# Mutations in a minibinder designed against thioredoxin

The target is a bacterial thioredoxin.

Target sequence: MQKQQKHLPRLVDLGAGKCIPCKMMVPILDELKMEYKDKFDVVVIDVWKNRSAGRKYRIRVIPTQIFYDAAGKELYRHQGFFAKDDILKKWKELGIELD

Starting binder sequence: MSRIKREIREIIKEKIREVRENPEEYPEEALEQLEALLKALERDEEDDDILFDLYMAKQYLESPEDKELMERLIERFERER

Predicted structure:
């Protein structure tokens, strides 16, 4: 079943619970989930518990954030810690309206 | 199992032994990622799964010597798979 009923852009964070920069992403991702729930989805994947996701997304470093448009097309990816303000700026650069 | 996978398996077994004997010299995650890589090699998992596990082990083997080792293994794996 396809998951495109709402057709929101999507931020996918691939990380792991023991990874320190991944832990630093957690509060940022929680805030984004709450504050922007009608603007983009946030999906968090633990690639150590779900190693097939590491292969699927071709991850070489954790954490990695992948930005998708509403149609599911990958627009951009960032490796490492990515601060909240930088994530929001990137969405705007990619043409996604947040306000 | 291909020849390159068998060679990597033996190298990884030796590294695991070194990490277990010197735990204070490695982050806790190093052993976990090396064991995941070894398990994937022993199961003859797909090349892309092995490649992912090689990168995860590289991320947690912090010394210049270990980084260089992992980079050479990755390069050889991609060339010879």
């Amino acid at each position: 079943m396809q998951k495109q009923q709402k057709h929101l852009p999507r931020l996918v964070d691939l990380g792991a619970g023991k990874c320190i920069p991944c832990k630093m992403m957690v509060p940022i991702l929680d805030e984004l989930k709450m504050e922007y729930k009608d603007k983009f989805d946030v999906v968090v994947i633990d690639v150590w518990k779900n190693r097939s996701a590491g292969r699927k997304y071709r991850i070489r470093v954790i954490p990695t954030q992948i930005f998708y448009d509403a149609a599911g097309k990958e627009l951009y990816r960032h490796q490492g810690f990515f601060a909240k303000d930088d994530i929001l700026k990137k969405w705007k650069e990619l043409g996604i309206e947040l306000d | 199992m291909s020849r390159i996978k068998r060679e990597i398996r033996e190298i990884i077994k030796e590294k695991i032994r070194e990490v277990r004997e010197n735990p204070e010299e490695y982050p806790e995650e190093a052993l976990e990622q090396l064991e995941a890589l070894l398990k994937a090699l022993e199961r003859d998992e797909e090349d892309d799964d092995i490649l992912f596990d090689l990168y995860m082990a590289k991320q947690y083997l912090e010394s210049p010597e270990d980084k260089e080792l992992m980079e050479r293994l990755i390069e050889r794996f991609e060339r010879e798979r």

All structures and binding outcomes described here are computed predictions, not measurements.

## F52L

The first candidate places leucine at Phe52 in the binder's third helix, where the ring rests against target Val47, Arg51, Gly54 and Ile59. It is a poorer predicted binder than the starting design, which remains the running best. No reliable bound arrangement emerges. Leucine is hydrophobic too, but it may be too small to cover the same surface.

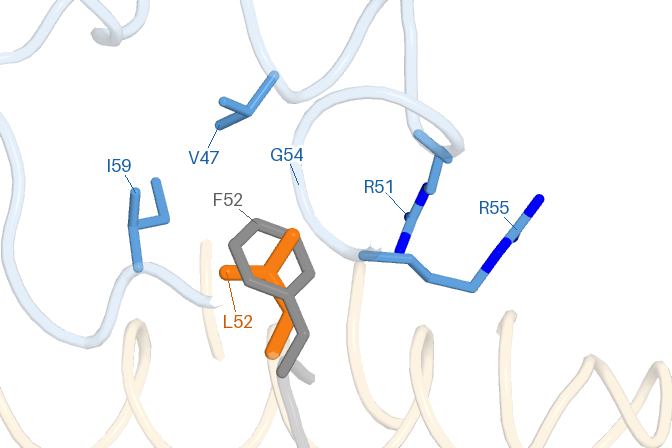
F52L is shown with target Val47, Arg51, Gly54 and Ile59, with the old side chain in gray, the new one in orange and target residues in blue. Here and below, any dashes link polar atoms that lie close in one sampled model; the text goes by what most predictions agree on, which may be fewer bonds.

## E32Y+A36Q

Two positions change in the binder's second helix: Glu32, which lies against target Lys18 and forms a salt bridge with it, and Ala36, which grazes target Arg51. The pair is predicted to be roughly neutral and is not retained. Tyr32 leans on target Trp48 instead, while Gln36 finds no lasting partner. The new aromatic contact may offset the lost salt bridge, although the individual effects cannot be separated.

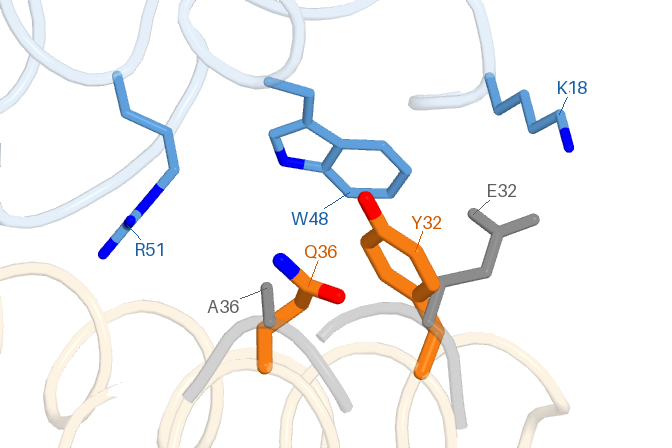
E32Y+A36Q appears beside target Lys18, Trp48 and Arg51.

## Q59S

Binder Gln59, in the third helix, contacts target Val61 and hydrogen bonds to the backbone of target Ile62. With serine here, the candidate scores below the running best. Its position on the target is uncertain; serine can form hydrogen bonds, but is probably too short to reach that backbone.

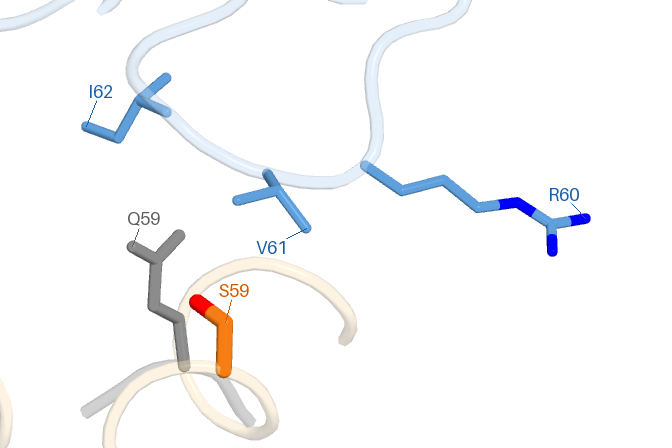
Q59S is drawn with target Arg60, Val61 and Ile62.

## D49G

Glycine replaces Asp49, a third-helix binder residue that forms a salt bridge with target Arg55. Predicted affinity is higher, and this candidate becomes the running best. Gly49 only brushes the arginine, so the contacts do not explain the gain. One possibility is that the salt bridge does not repay the cost of stripping water from the aspartate.

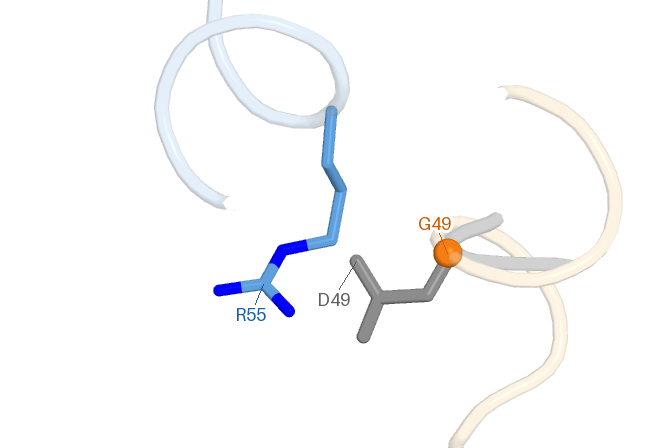
D49G is shown next to target Arg55.

## Q59W

On the D49G background, tryptophan replaces binder Gln59, the partner of target Val61 and the Ile62 backbone. The mutation is predicted to be strongly deleterious, and the complex cannot be modelled with confidence. A rigid, bulky indole probably cannot reproduce the hydrogen-bonding geometry of a slender glutamine.

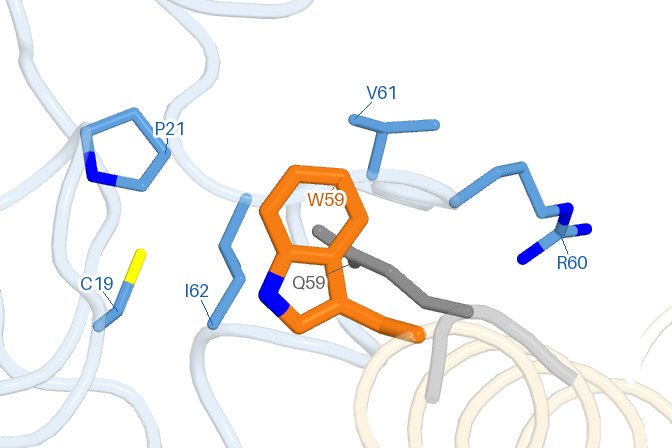
Q59W appears among target Cys19, Pro21, Arg60, Val61 and Ile62.

## D53S

Asp53, in the binder's third helix, forms a salt bridge with target Arg51 and is changed to serine. The result is a better predicted binder, making D49G+D53S the running best. Ser53 engages the same arginine through a hydrogen bond. A small hydroxyl may satisfy this partner at a lower desolvation cost than a carboxylate, particularly so close to the binder's Phe52 ring.

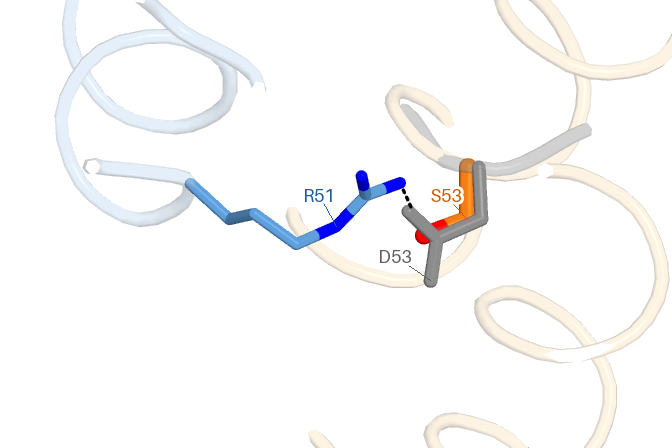
D53S is drawn alongside target Arg51.

## F52I

Isoleucine takes the place of binder Phe52 against target Val47, Arg51, Gly54 and Ile59. This candidate scores far below the running best and has no well-defined binding mode. Isoleucine branches close to the backbone and likely lacks the reach and flat face of the ring.

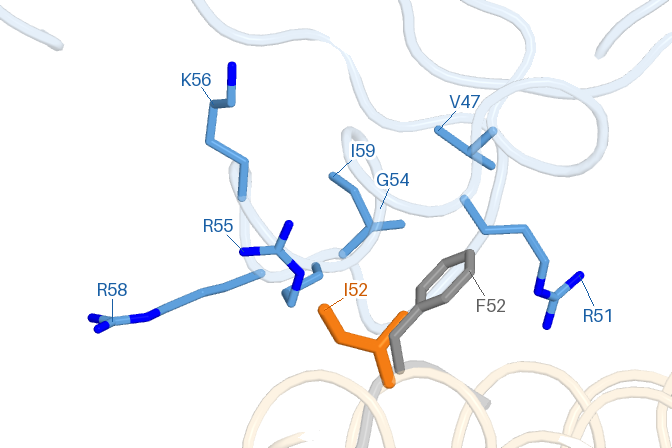
F52I is overlaid on the earlier design's pose, near target Val47, Arg51, Gly54 and Ile59.

## Y55R

Binder Tyr55, on the third helix, lies against target Arg60. With arginine in its place, predicted affinity is much lower, and no dependable structure of the complex results. An aromatic ring can stack favorably on an arginine, whereas another positive charge may be repelled by this arginine-rich surface.

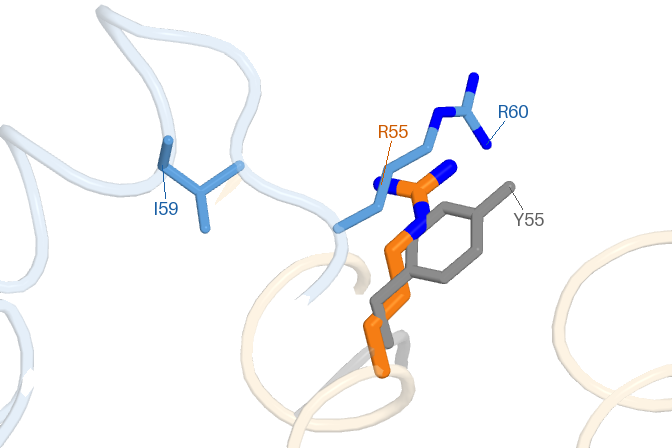
Y55R is shown with target Ile59 and Arg60.

## Q59V

This candidate substitutes valine for binder Gln59, which touches target Val61 and bonds to the Ile62 backbone. It is a much poorer predicted binder than the running best, with an unresolved placement on the target. Valine could offer nonpolar contact, but its short side chain cannot form a hydrogen bond, which plausibly accounts for the loss.

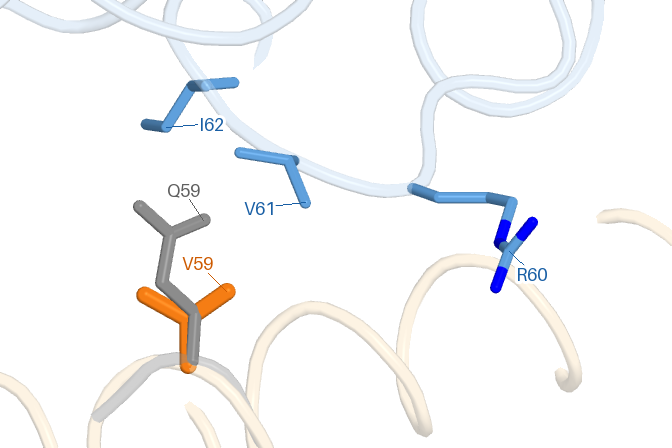
Q59V is superimposed on the earlier design's pose, beside target Arg60, Val61 and Ile62.

## Q59F

Phenylalanine is next to replace binder Gln59 opposite target Val61 and Ile62. Predicted affinity falls far below that of the running best, and no trustworthy pose is found. Together with serine, tryptophan and valine, this suggests that the site needs a polar group at the proper distance from the target backbone, and that hydrophobic bulk is no substitute.

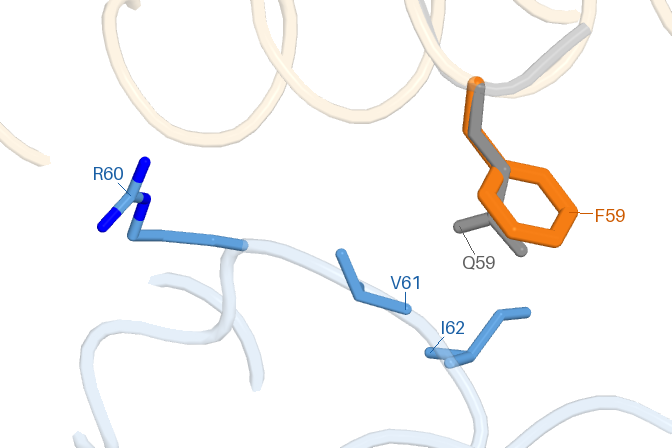
Q59F is laid over the earlier design's pose, with target Arg60, Val61 and Ile62.

## F52L on the D49G+D53S background

Leucine again replaces binder Phe52 at the patch formed by target Val47, Arg51, Gly54 and Ile59, now with two neighboring binder aspartates gone. Here the mutation is predicted to be severely deleterious. The bound geometry is once more uncertain, so the nearby changes do not appear to relieve the dependence on the ring.

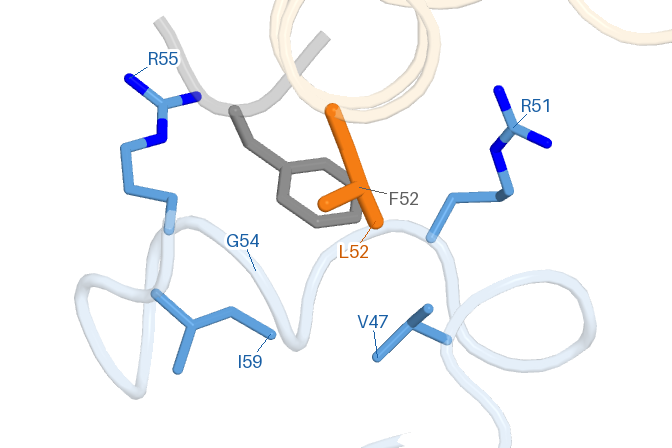
F52L is pictured with target Val47, Arg51, Gly54, Arg55 and Ile59.

## F52W+Y55F

Two binder aromatics change together: Phe52, which covers target Val47, Arg51, Gly54 and Ile59, and Tyr55, which meets target Arg60. The candidate scores far below the running best and cannot be placed reliably. Tryptophan may be too large for the site, the tyrosine hydroxyl may matter, or both. Neither mutation is tested alone, but keeping both positions aromatic is evidently not enough.

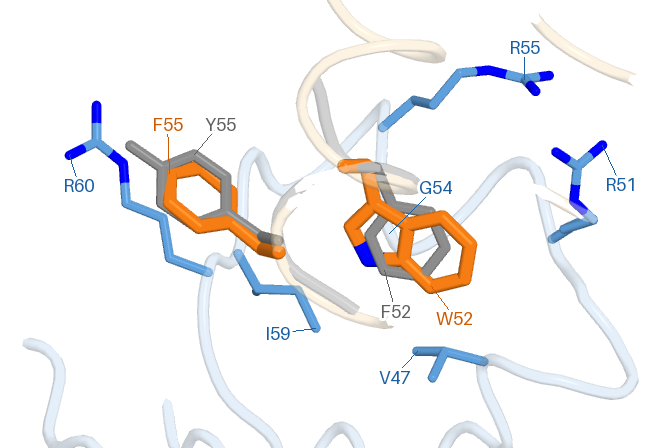
F52W+Y55F appears with target Val47, Arg51, Gly54, Ile59 and Arg60.

## Q33F+A36S

In the binder's second helix, Gln33 rests on target Trp48 and hydrogen bonds to target Arg51, which Ala36 only skims. Changing them to phenylalanine and serine, respectively, gives a much poorer predicted binder.

Phe33 keeps the contact with target Trp48, and Ser36 now bonds to target Arg51. Elsewhere, binder Glu29 gains contact with target Lys18 and binder Met56 with target Arg60, while binder Tyr60 parts from target Trp48. These shifts may reflect a less favorable seating of the binder, but they do not clearly explain so large a drop.

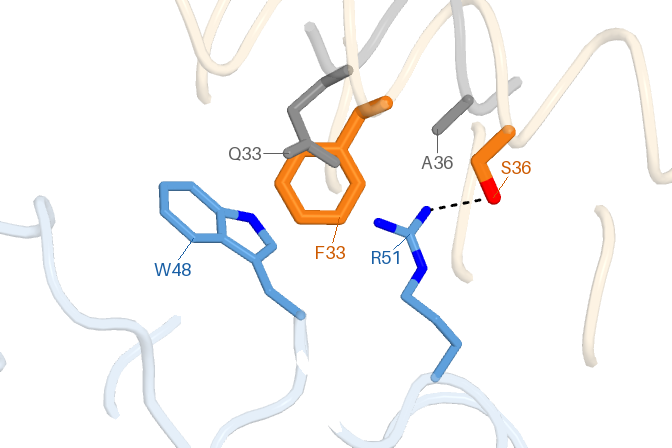
Q33F+A36S is drawn beside target Trp48 and Arg51.

## F52N

Asparagine introduces a small amide where binder Phe52 meets target Val47, Arg51, Gly54 and Ile59. Predicted affinity is far lower than for the running best, and the binding mode is unresolved. The shorter, polar side chain probably leaves much of this nonpolar patch uncovered.

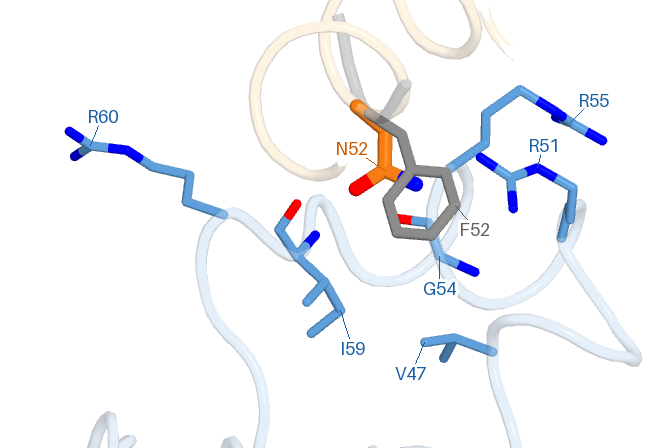
F52N is overlaid on the earlier design's pose, among target Val47, Arg51, Gly54 and Ile59.

## F52K

Lysine replaces the same binder phenylalanine, facing target Val47, Arg51, Gly54 and Ile59. The change is predicted to be highly deleterious, and no convincing complex is obtained. A flexible chain is unlikely to match the ring's shape, and its positive charge near target Arg51 and Arg55 may add a further penalty.

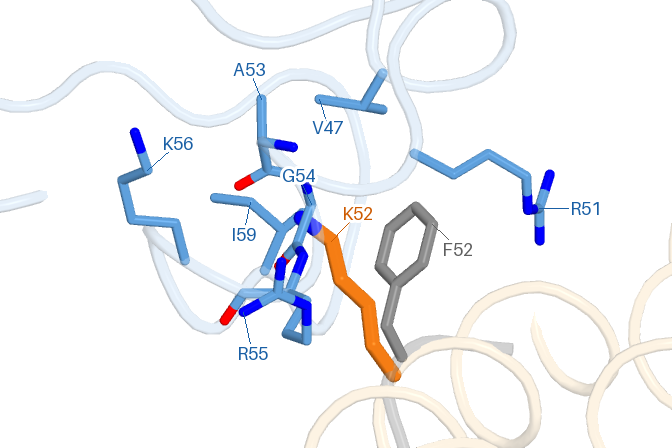
F52K is superimposed on the earlier design's pose, with target Val47, Arg51, Gly54, Arg55 and Ile59.

## E29Q+D48Q

Two acidic binder residues become glutamine. Glu29, in the second helix, contacts target Trp48, while Asp48, in the third, lies against target Arg55 and forms a salt bridge with target Arg58. The candidate scores above the running best and replaces it, adding both mutations to D49G+D53S.

Gln29 stays on target Trp48 and gains a hydrogen bond to the backbone of target Lys18. Gln48 lies against both target arginines and hydrogen bonds to Arg58. Unlike a carboxylate, an amide can donate a hydrogen bond to a backbone carbonyl, and glutamine also reaches farther than aspartate. Either feature could contribute, so the credit belongs to the pair.

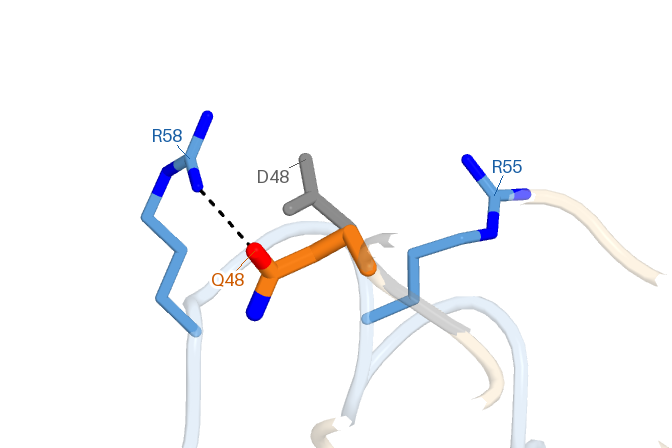
D48Q is shown with target Arg55 and Arg58.

## M56E

Glutamate replaces Met56 of the binder's third helix, which in the running best sits against target Val61 and Ile62. This is a far poorer predicted binder, and the mutation is discarded. Its contacts cannot be assigned with confidence, but burying a charge against hydrophobic side chains is likely to be costly, even with target arginines nearby.

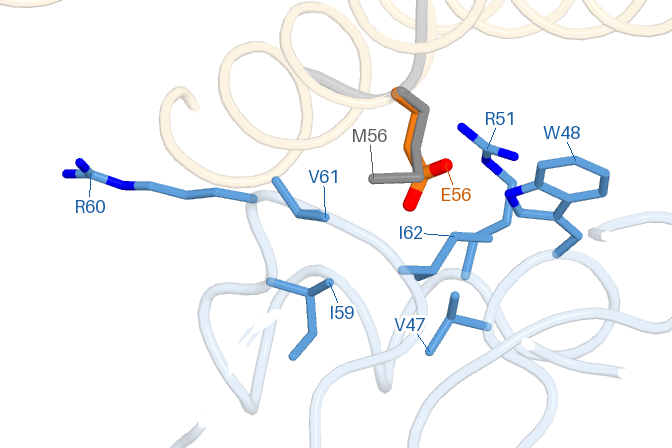
M56E is laid over the earlier design's pose, with target residues including Arg60, Val61 and Ile62.

## E29Q+D48Q+D49G+D53S

The best design overall carries these four mutations. It is a far better predicted binder than the starting design, and its interface is modelled with confidence.

Final binder sequence: MSRIKREIREIIKEKIREVRENPEEYPEQALEQLEALLKALERDEEDQGILFSLYMAKQYLESPEDKELMERLIERFERER

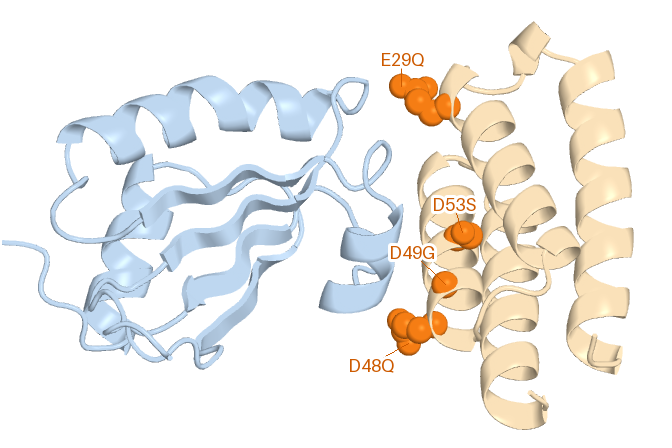
The whole final complex is shown with the target in pale blue, the binder in pale orange and side chains that differ from the start as orange spheres.

The predictions favor a binder whose third helix supplies a closely fitted core. At position 52 they favor phenylalanine against target Val47, Arg51, Gly54 and Ile59; leucine, isoleucine, asparagine and lysine all lower predicted affinity. At position 59 they favor glutamine, which reaches the backbone of target Ile62, over both shorter and aromatic side chains. Binder position 56 appears to need a nonpolar residue such as methionine for target Val61 and Ile62, and position 55 does much better with tyrosine than with arginine opposite target Arg60.

Around this core, the predictions favor several neutral residues over acidic ones: glycine at binder position 49, serine at 53, and glutamines at 29 and 48 taken together. The target's many arginines might suggest adding negative charge, yet every retained mutation removes a carboxylate. Salt bridges still have a place, since in the final model binder Glu28 and Glu32 pair with target Lys18, and binder Glu46, in a loop, pairs with target Arg55. Target Trp48 is met by binder Gln29, Gln33 and Tyr60, with Gln33 also bonding to target Arg51.

The changes to avoid, on these predictions, are reshaping binder Phe52 or Gln59, placing a positive charge opposite target Arg60, and putting an acid against target Val61 and Ile62. The combinations F52W+Y55F and Q33F+A36S are also disfavored, though neither loss can be traced to a single mutation. The favored approach is to preserve the core and adjust the polar residues around it.